# Side-chain changes at the interface of an antibody Fv and a 4Fe-4S ferredoxin

Target, a 4Fe-4S ferredoxin: MSEENEEEDLTRRRLLKLAERQKIKLPRGKVIIIKDRCKGCGFCIEFCPQGVLVQSEEFNALGYHPPKLVEEPPFKVCINCSFCTSICPEFAIFSIPLEEEEEKEYG

Starting antibody Fv: VH: EVQLVQSGAEVKKPGSSVKVSCKASGGTFSIVIYSWVRQAPGQGLEWMGVILANLGMVNYAQKFQGRVTITADESTSTAYMELSSLRSEDTAVYYCARLDLSGPFQPYWGQGTLVTVSS VL: NFMLTQPHSVSESPGKTVTISCTRSSGSIGSYNVQWYQQRPGSAPTTVIYENSKRPSGVPDRFSGSIDSSSNSASLTISGLKTEDEADYYCQSDDYTLRIHVFGGGTKLTVL

Here is the predicted structure of the unmutated complex.
């Protein structure tokens, strides 16, 4: 991880801690991946602002490795920022809000 | 068809900075990645960094972290690479490459910009 | 971090076939797409293979790319060699999770 990416991660952690101290609930999201639309370009992984996407080891029907969500709570989590939604031209990945009931089960 | 035209050759003194431009023409609106790659005389290709032009998000090779700045101006379809604190080993041809995320993942290369750093 | 290792040089006669290897040092070569670039002296690189095995428009079908999981390598194969194929060839692969973009060291192809 580059020093620039580390600094961005630290800034995000500080913002999340401030929100916690002020009793502001952080937005939570989940990522929907339509694996067989993915053409393996990799940039949703590289530029995810929360750093919560990695390359999966599985092959989709087109022969590419789609992304998968990997979270490290309480800070390195999907926040439904819509970044992946906006950059994928194949509509293979997008985020949606995580519901309160889903959040408890999600863990 | 997208064509990339880079700024002209430069001669620089050690300790100075250089800013190379890369103008794309012939494309349509798209989500675009620019990469900057250099090649010292007689050497191979060395990755310097990438930018997601539409959002200005960058990722730099660790070797250049702290010395390189990559930016993009969507209104002019131009990417820039600035390298500071130049040393003689920074003498190289600097290339930009462009990738359209909506099309085939075939990079297109600029013609290169020679930067010579001499005492 | 990983490296892509290519032979320093290869040579072959016109009309013959050459294969240039590109071996990934750690992690799987098959995880990410491999590109191949041709660079003639004094010129910018041009793409001859992208997405492991696809050819850009205008690249002859005698250029082909492949992946071999067992040797953890990619290969560029050029059949029916012509003198204009004499150039340096680079493989390239990215690791989007590690956020690094890696070129092989390059291979000088001589057509004798």

Binder residues carry the prefix H: for the heavy chain or L: for the light chain, and target residues have no prefix. Numbering runs sequentially along each chain and follows no antibody scheme. All structures, and the effect of every change, are inferred from computational predictions and have not been measured.

The site includes a helical stretch of the target bearing Phe43, Ile45, Glu46 and Phe47, preceded by a loop from Lys39 to Gly42. Helical Phe83 and Ile87, with loop residue Pro89, offer further nonpolar surface, and a strand runs from Leu53 to Gln55. In the starting design, the heavy chain covers the phenylalanines and Pro89. CDR-L3 lies along the stretch from Cys41 to Glu46, CDR-L1 meets Gln55 and His65, and CDR-L2 hydrogen-bonds to Tyr64.

## CDR-H1, CDR-H3 and the light-chain contact at Gln55

Our model suggests that H:Ile33→Val + H:Leu101→Ile enhances recognition of the target. In CDR-H1, H:Val33 rests against Phe43 as isoleucine does, despite being a carbon smaller. In CDR-H3, H:Ile101 keeps the leucine's contacts with Phe43 and Pro89 but not with Cys41, and L:His101 also loses touch with Phe43. The contacts do not explain the gain, and neither change can be credited alone. This mutant becomes the working design, the best so far and the basis for comparison.

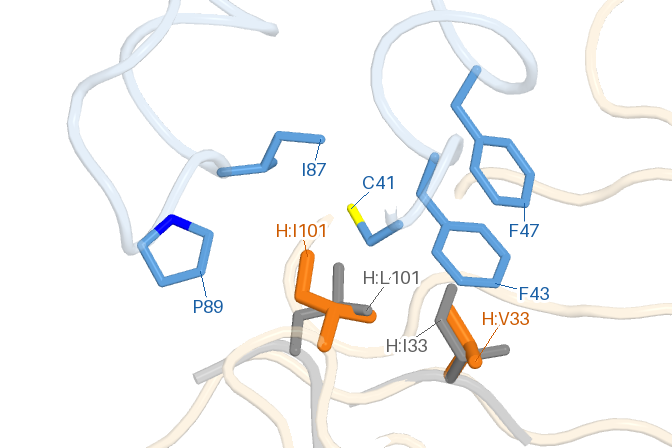
H:Ile33→Val + H:Leu101→Ile, with old side chains in gray, new ones in orange, and target residues Cys41, Phe43, Phe47, Ile87 and Pro89 in blue. The close-ups each come from a single predicted structure, whose polar contacts are dashed; only those that persist from model to model count as bonds in the text.

The H:Val33→Leu mutant is predicted to bind the target far worse. Valine sits against Phe43, whereas with leucine the model cannot place the Fv reliably. Valine and isoleucine, both accommodated here, branch at the β-carbon, while leucine branches one carbon farther out. The space beside Phe43 therefore seems to select for shape as well as hydrophobicity. H:Val33 stays.

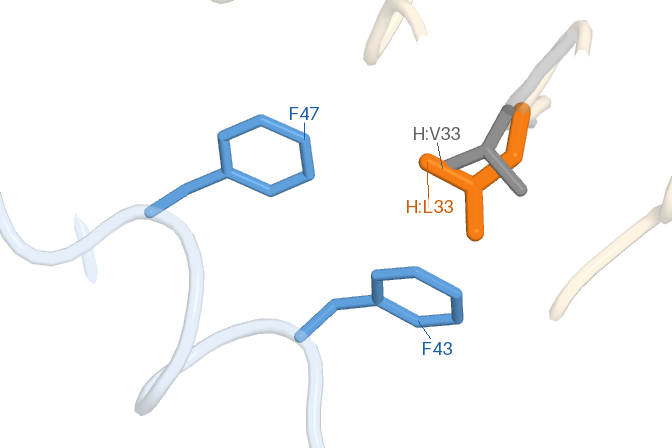
H:Val33→Leu, laid onto the working design's pose beside target Phe43 and Phe47.

For H:Ser102→Pro + L:Tyr32→Trp, the model indicates greatly impaired binding. In the working design, H:Ser102 of CDR-H3 touches Pro89, and L:Tyr32 of CDR-L1 lies against Gln55 and hydrogen-bonds to it. No dependable arrangement emerges for the mutant. Proline may constrain the heavy-chain loop, or the larger indole may fit poorly beside Gln55, but the pairing leaves the cause open. Neither change is kept.

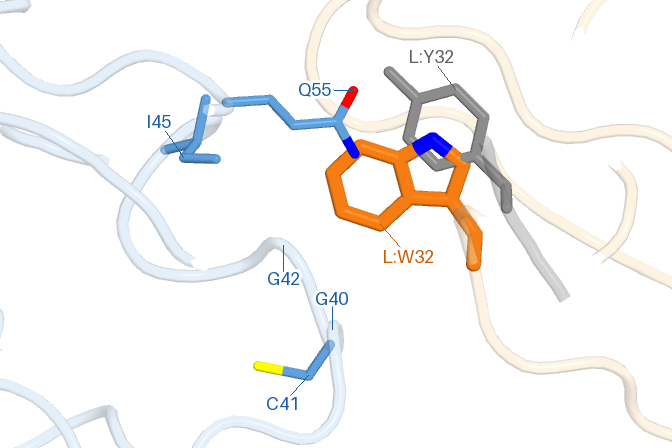
L:Tyr32→Trp with target Gly40, Cys41, Gly42, Ile45 and Gln55.

Our model suggests that H:Ile31→Tyr + L:Tyr32→Gln hinders recognition of the target. Before the changes, H:Ile31 of CDR-H1 contacts Ile87 and L:Tyr32 engages Gln55. Afterwards the Fv docks differently, with H:Tyr31 against Thr11 and Leu15 and L:Gln32 hydrogen-bonded to Lys23. Both new side chains find partners, but in a less favorable complex, so new contacts alone are poor evidence of a better design. The working design is unchanged.

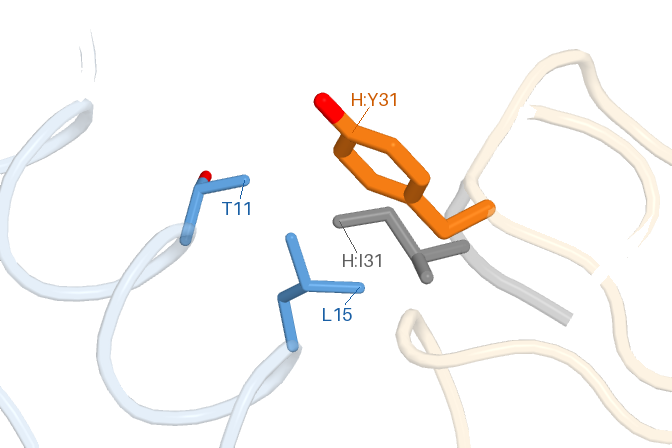
H:Ile31→Tyr near target Thr11 and Leu15, with the previous binder laid onto the mutant's pose.

## Around Glu46 and the neighboring nonpolar surface

The L:His101→Leu mutant is expected to bind the target far worse. This CDR-L3 histidine lies against Glu46 and forms a hydrogen bond with it. Leucine has comparable bulk but no polar side-chain atoms, and with it the position of the Fv becomes uncertain. A likely reason is that covering a carboxylate is costly when its hydrogen-bond partner has been removed. The histidine is retained.

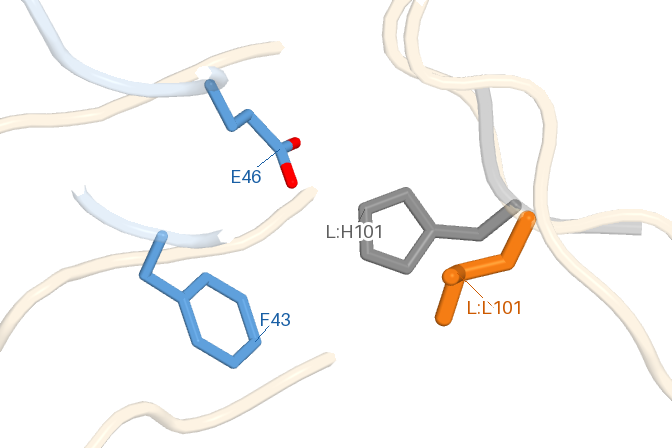
L:His101→Leu, superimposed on the working design's pose with target Phe43 and Glu46.

Model output for H:Leu55→Tyr + L:Ile100→Gln shows severely impaired binding. H:Leu55 of CDR-H2 normally leans on Phe83, while L:Ile100 of CDR-L3 has no consistent contact with the target. The mutant yields no trustworthy complex to inspect. Tyrosine could be too large for the space at Phe83, although glutamine could also act indirectly by disturbing the loop between L:Arg99 and L:His101, which both contact Glu46. Both changes are dropped.

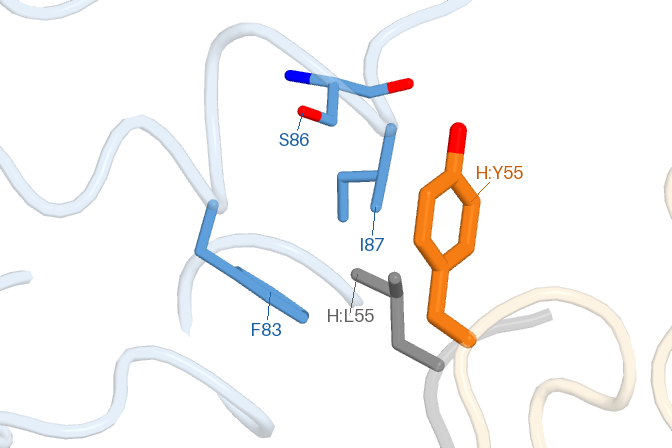
H:Leu55→Tyr, laid onto the working design's pose near target Phe83, Ser86 and Ile87.

Our model suggests that H:Asn59→Tyr strongly hinders recognition of the target. The short amide of H:Asn59 reaches from CDR-H2 to hydrogen-bond with Glu46, and after its replacement the model settles on no clear binding mode. Tyrosine can also donate a hydrogen bond, but its hydroxyl sits at the far end of a rigid ring and probably cannot reproduce the amide's geometry. Asparagine stays in the working design.

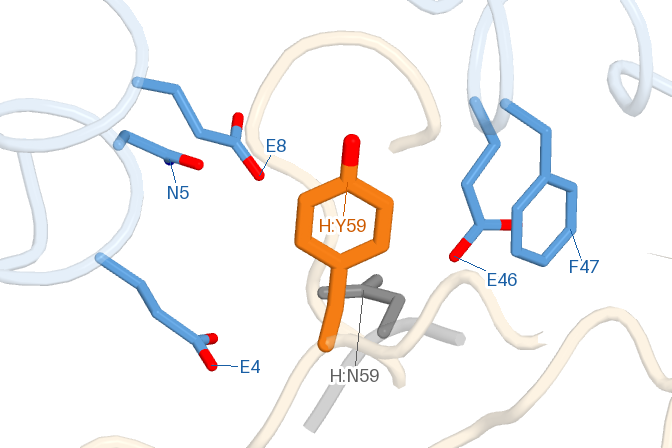
H:Asn59→Tyr with target Glu4, Asn5, Glu8, Glu46 and Phe47.

The H:Ser102→Asn + L:His101→Asn mutant is predicted to bind the target much worse. It alters both the serine beside Pro89 and the histidine bonded to Glu46, and its own contacts cannot be assigned with confidence. Asparagine remains a donor at L:101 but has less reach than histidine, and at H:102 it is bulkier than serine. Either difference could matter, and neither change is carried forward.

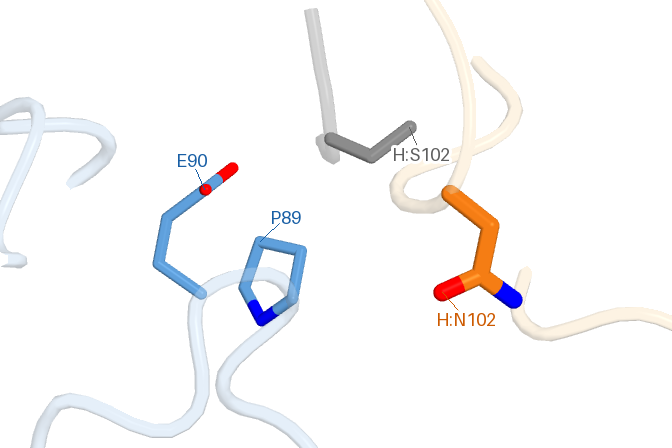
H:Ser102→Asn beside target Pro89 and Glu90.

## CDR-L3 and its neighbors along Cys41 to Glu46

For L:Tyr96→His, the model indicates improved binding. The tyrosine hydrogen-bonds to the backbone of Cys41 and lies across Cys41, Gly42, Phe43, Ile45 and Glu46. Histidine gives up the packing against Cys41, keeps the backbone bond and the other contacts, and adds a hydrogen bond to Glu46. Its compact ring, with two nitrogens, plausibly suits a spot that offers both backbone and carboxylate partners.

The heavy chain adjusts as well: H:Ile31 gains Pro89 and H:Leu55 gains Ile87, while H:Leu52 and H:Leu55 leave Phe83. L:His96 enters the working design.

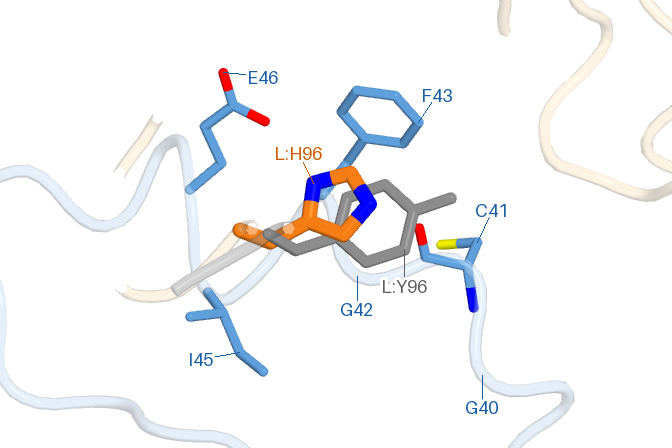
L:Tyr96→His with target Gly40, Cys41, Gly42, Phe43, Ile45 and Glu46.

Our model suggests that L:Arg99→Val greatly hinders recognition of the target. This CDR-L3 arginine runs alongside Glu46 and hydrogen-bonds to its backbone, whereas the valine mutant has no well-defined placement. Valine is short and uncharged, and its side chain cannot donate to a carbonyl. The loss of reach and hydrogen bonding, and perhaps of positive charge near the glutamate, may account for the result. The arginine is kept.

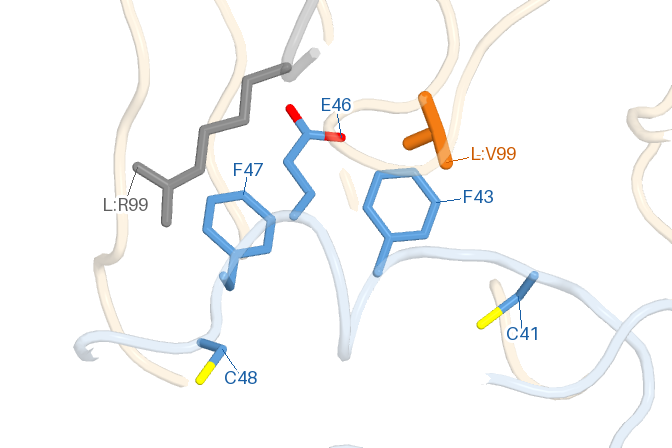
L:Arg99→Val, overlaid on the working design's pose with target Cys41, Phe43, Glu46, Phe47 and Cys48.

The H:Asn59→His + L:His96→Tyr mutant is computed to bind the target far worse. Both outgoing residues hydrogen-bond to Glu46, and without them the complex is not reliably modelled. Restoring L:Tyr96 simply recreates the previous working design, which has a defined pose, so the further damage points to H:Asn59→His. Together with the tyrosine result at H:59, this suggests that a ring fits poorly where the small amide sits. The working design is retained.

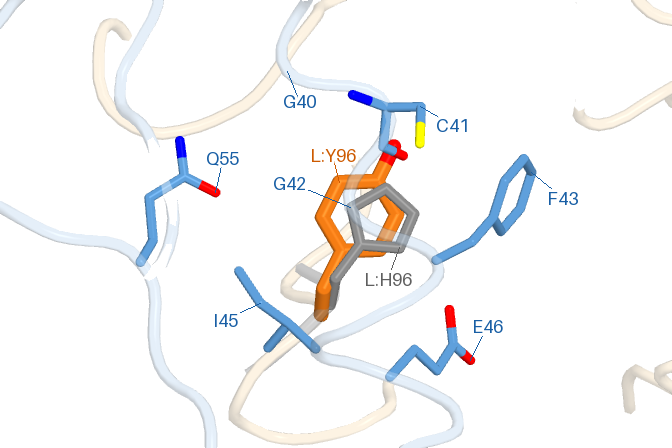
L:His96→Tyr among target residues including Cys41, Phe43, Ile45, Glu46 and Gln55.

Model output for H:Phe105→Gln + L:His96→Ala shows impaired binding. H:Phe105 of CDR-H3 covers Lys39 and Cys41, but glutamine only grazes Cys41. L:Ala96 still touches Gly42, Ile45 and Glu46, yet lacks the histidine's hydrogen bonds and its contact with Phe43.

The Fv shifts, bringing H:Leu52 and H:Leu55 onto Phe83 and H:Asn59 onto Phe47, while H:Leu55 leaves Ile87 and H:Ile101 loses a Cys41 contact present in the working design. The added packing apparently does not make up for the thinner coverage around Cys41, and both changes are set aside.

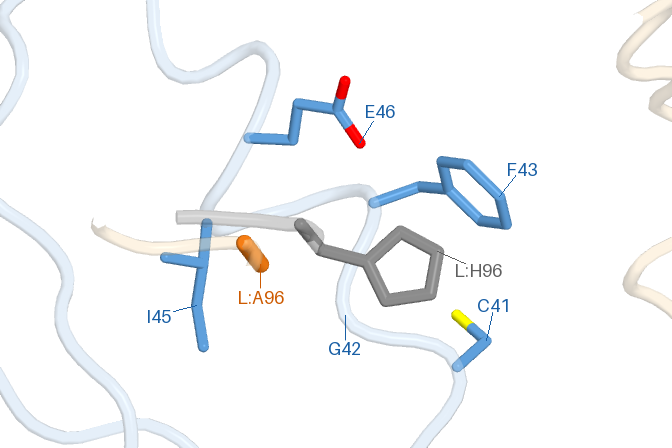
L:His96→Ala with target Cys41, Gly42, Phe43, Ile45 and Glu46.

Our model suggests that L:His96→Phe + L:His101→Asp severely hinders recognition of the target. Each histidine contacts Phe43 and hydrogen-bonds to Glu46 in the working design, and the mutant gives no credible docking geometry. The phenylalanine side chain cannot replace those bonds, and aspartate would put a negative charge beside the glutamate. Both are plausible liabilities, though their shares cannot be separated. The histidines remain.

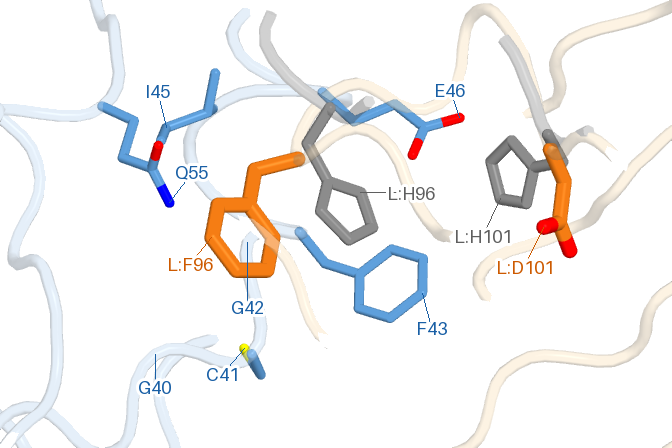
L:His96→Phe + L:His101→Asp, laid onto the working design's pose near target Cys41, Phe43, Ile45 and Glu46.

## The Leu53–Gln55 strand and the helix end at Phe47

The L:Ser31→Gly + L:Tyr32→Asn mutant is predicted to bind the target far worse. In CDR-L1, the backbone of L:Ser31 hydrogen-bonds to Gln55, and the ring of L:Tyr32 rests on the same residue. The mutant's orientation is unresolved. Glycine could in principle keep a backbone bond but may loosen the loop, while asparagine offers much less packing surface than tyrosine. Neither change is adopted.

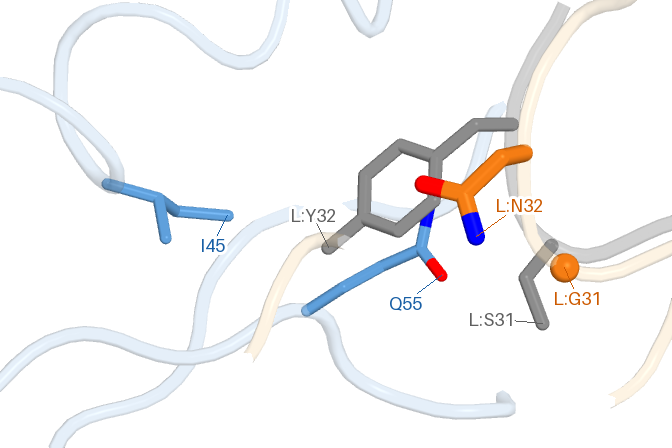
L:Ser31→Gly + L:Tyr32→Asn, superimposed on the working design's pose beside target Ile45 and Gln55.

For H:Val58→Tyr + L:His101→Asp, the model indicates greatly impaired binding. H:Val58 of CDR-H2 makes only glancing contact with Phe47, whereas L:His101 engages both Phe43 and Glu46. As with the earlier mutant carrying L:Asp101, the Fv cannot be placed with any certainty. The repetition is consistent with repulsion from Glu46, although the bulky tyrosine may also contribute. The working design stands.

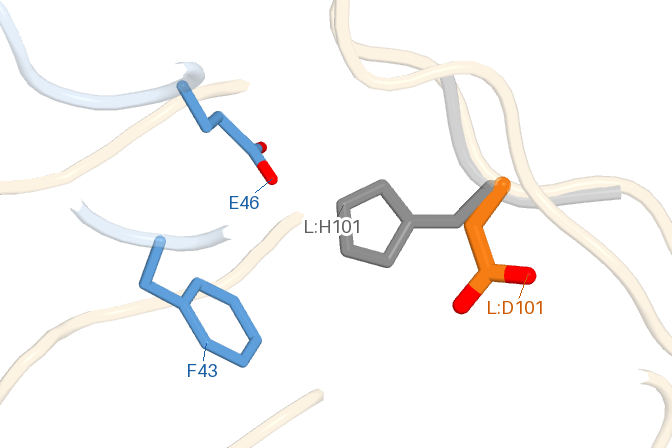
L:His101→Asp, overlaid on the working design's pose with target Phe43 and Glu46.

Our model suggests that H:Ile101→Leu + L:Thr97→Arg enhances recognition of the target. In CDR-L3, L:Thr97 touches Val54 and hydrogen-bonds to the backbone of Gln55. Arginine keeps Val54, adds packing against Ile45, and bonds instead to the backbones of Gly51 and Leu53. Its aliphatic stem seems well matched to this nonpolar surface, with the guanidinium group reaching the carbonyls beyond.

Meanwhile, the restored H:Leu101 holds Phe43 and Pro89 but loses Cys41, and H:Leu55 regains Phe83. The arginine contacts are a possible explanation, but no mutant isolates them. Both changes pass into the working design.

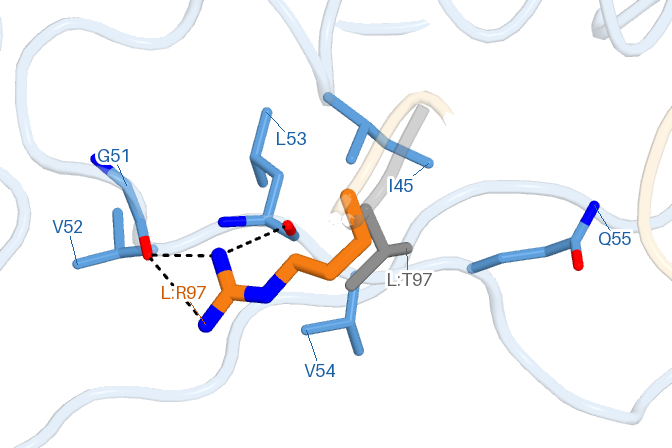
L:Thr97→Arg with target Ile45 and the segment from Gly51 to Gln55.

The L:His101→Tyr mutant is expected to bind the target worse. Tyrosine preserves the hydrogen bond and packing with Glu46 but not the contact with Phe43, and L:His96 parts from Ile45. The penalty is milder than with leucine, consistent with the value of a donor that reaches Glu46. The larger ring may nevertheless disturb the local fit, and histidine is kept.

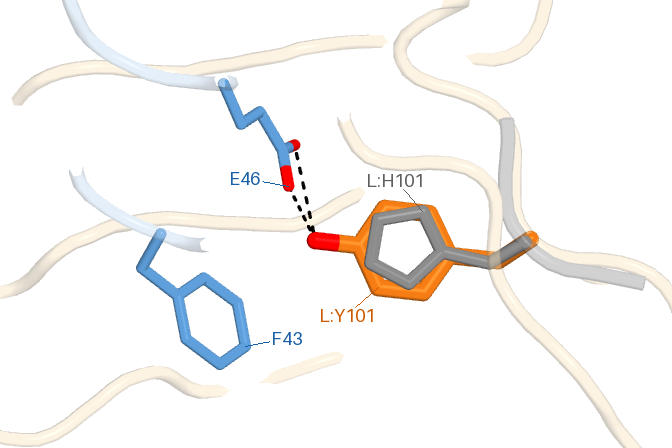
L:His101→Tyr beside target Phe43 and Glu46.

Model output for H:Val50→Ile + L:Arg99→Ile shows severely impaired binding. H:Val50 of CDR-H2 only brushes Glu46 and Phe47, while L:Arg99 lies along Glu46 and now hydrogen-bonds to the backbones of both Glu46 and Cys48. No reliable complex is obtained for the mutant. The result resembles that of valine at L:99, again suggesting that a branched hydrocarbon cannot stand in for arginine, though crowding at H:50 is not excluded. Neither change is kept.

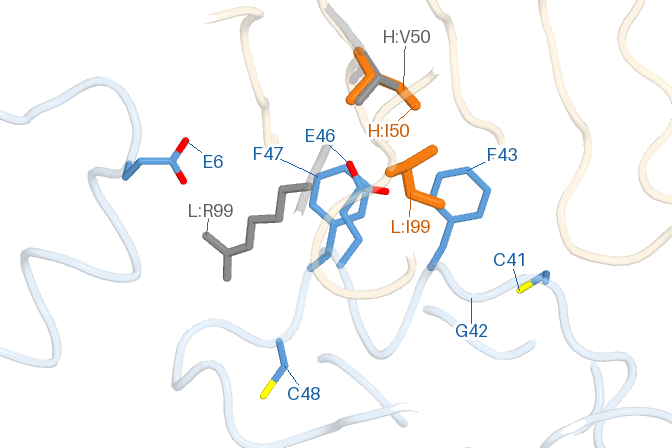
H:Val50→Ile + L:Arg99→Ile, laid onto the working design's pose near target Phe43, Glu46, Phe47 and Cys48.

## The interface as a whole

The best design of the series differs from the start by H:Ile33→Val + L:Tyr96→His + L:Thr97→Arg, with H:101 back at its original leucine. It is predicted to bind far better than the starting design, and its interface is modelled with confidence.

Final sequence: VH: EVQLVQSGAEVKKPGSSVKVSCKASGGTFSIVVYSWVRQAPGQGLEWMGVILANLGMVNYAQKFQGRVTITADESTSTAYMELSSLRSEDTAVYYCARLDLSGPFQPYWGQGTLVTVSS VL: NFMLTQPHSVSESPGKTVTISCTRSSGSIGSYNVQWYQQRPGSAPTTVIYENSKRPSGVPDRFSGSIDSSSNSASLTISGLKTEDEADYYCQSDDHRLRIHVFGGGTKLTVL

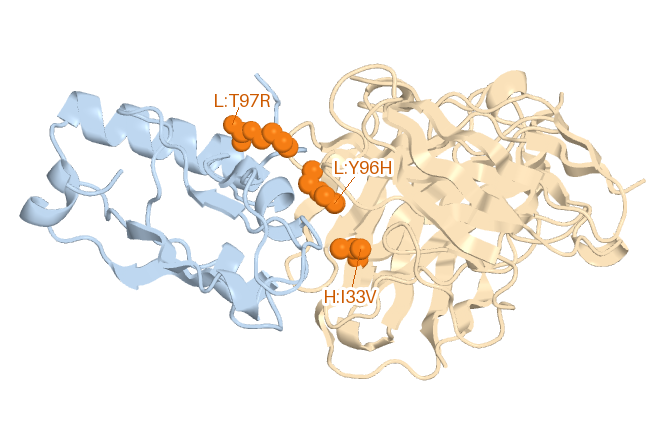
The whole final complex, with the target in pale blue, the binder in pale orange, and side chains that differ from the start as orange spheres.

The predictions favor a binder that surrounds Glu46 with hydrogen-bond donors of suitable length: a small amide at H:59 and histidines at L:96 and L:101. They also favor side chains that reach the target's backbone, with L:His96 at Cys41 and L:Arg99 at Glu46 and Cys48. L:Arg97 extends this pattern to Gly51 and Leu53, although its support comes from a paired change.

Around this polar center, the favored design covers Phe43 with a β-branched residue at H:33 and leucines at H:99 and H:101. H:Ile31, H:Leu52, H:Leu55 and H:Met57 spread over Phe47, Phe83, Ile87 and Pro89. Aromatic rings remain at H:105, against Lys39 and Cys41, and at L:32, against Gln55, though neither is varied alone. L:Glu51 and L:Lys54 hydrogen-bond to Tyr64 and are not varied at all.

The predictions disfavor leucine at H:33, rings at H:59, short hydrophobic residues at L:99, and every replacement tried for L:His101, with tyrosine the least costly. In general, they argue against removing a donor from Glu46 or placing an acidic side chain next to it.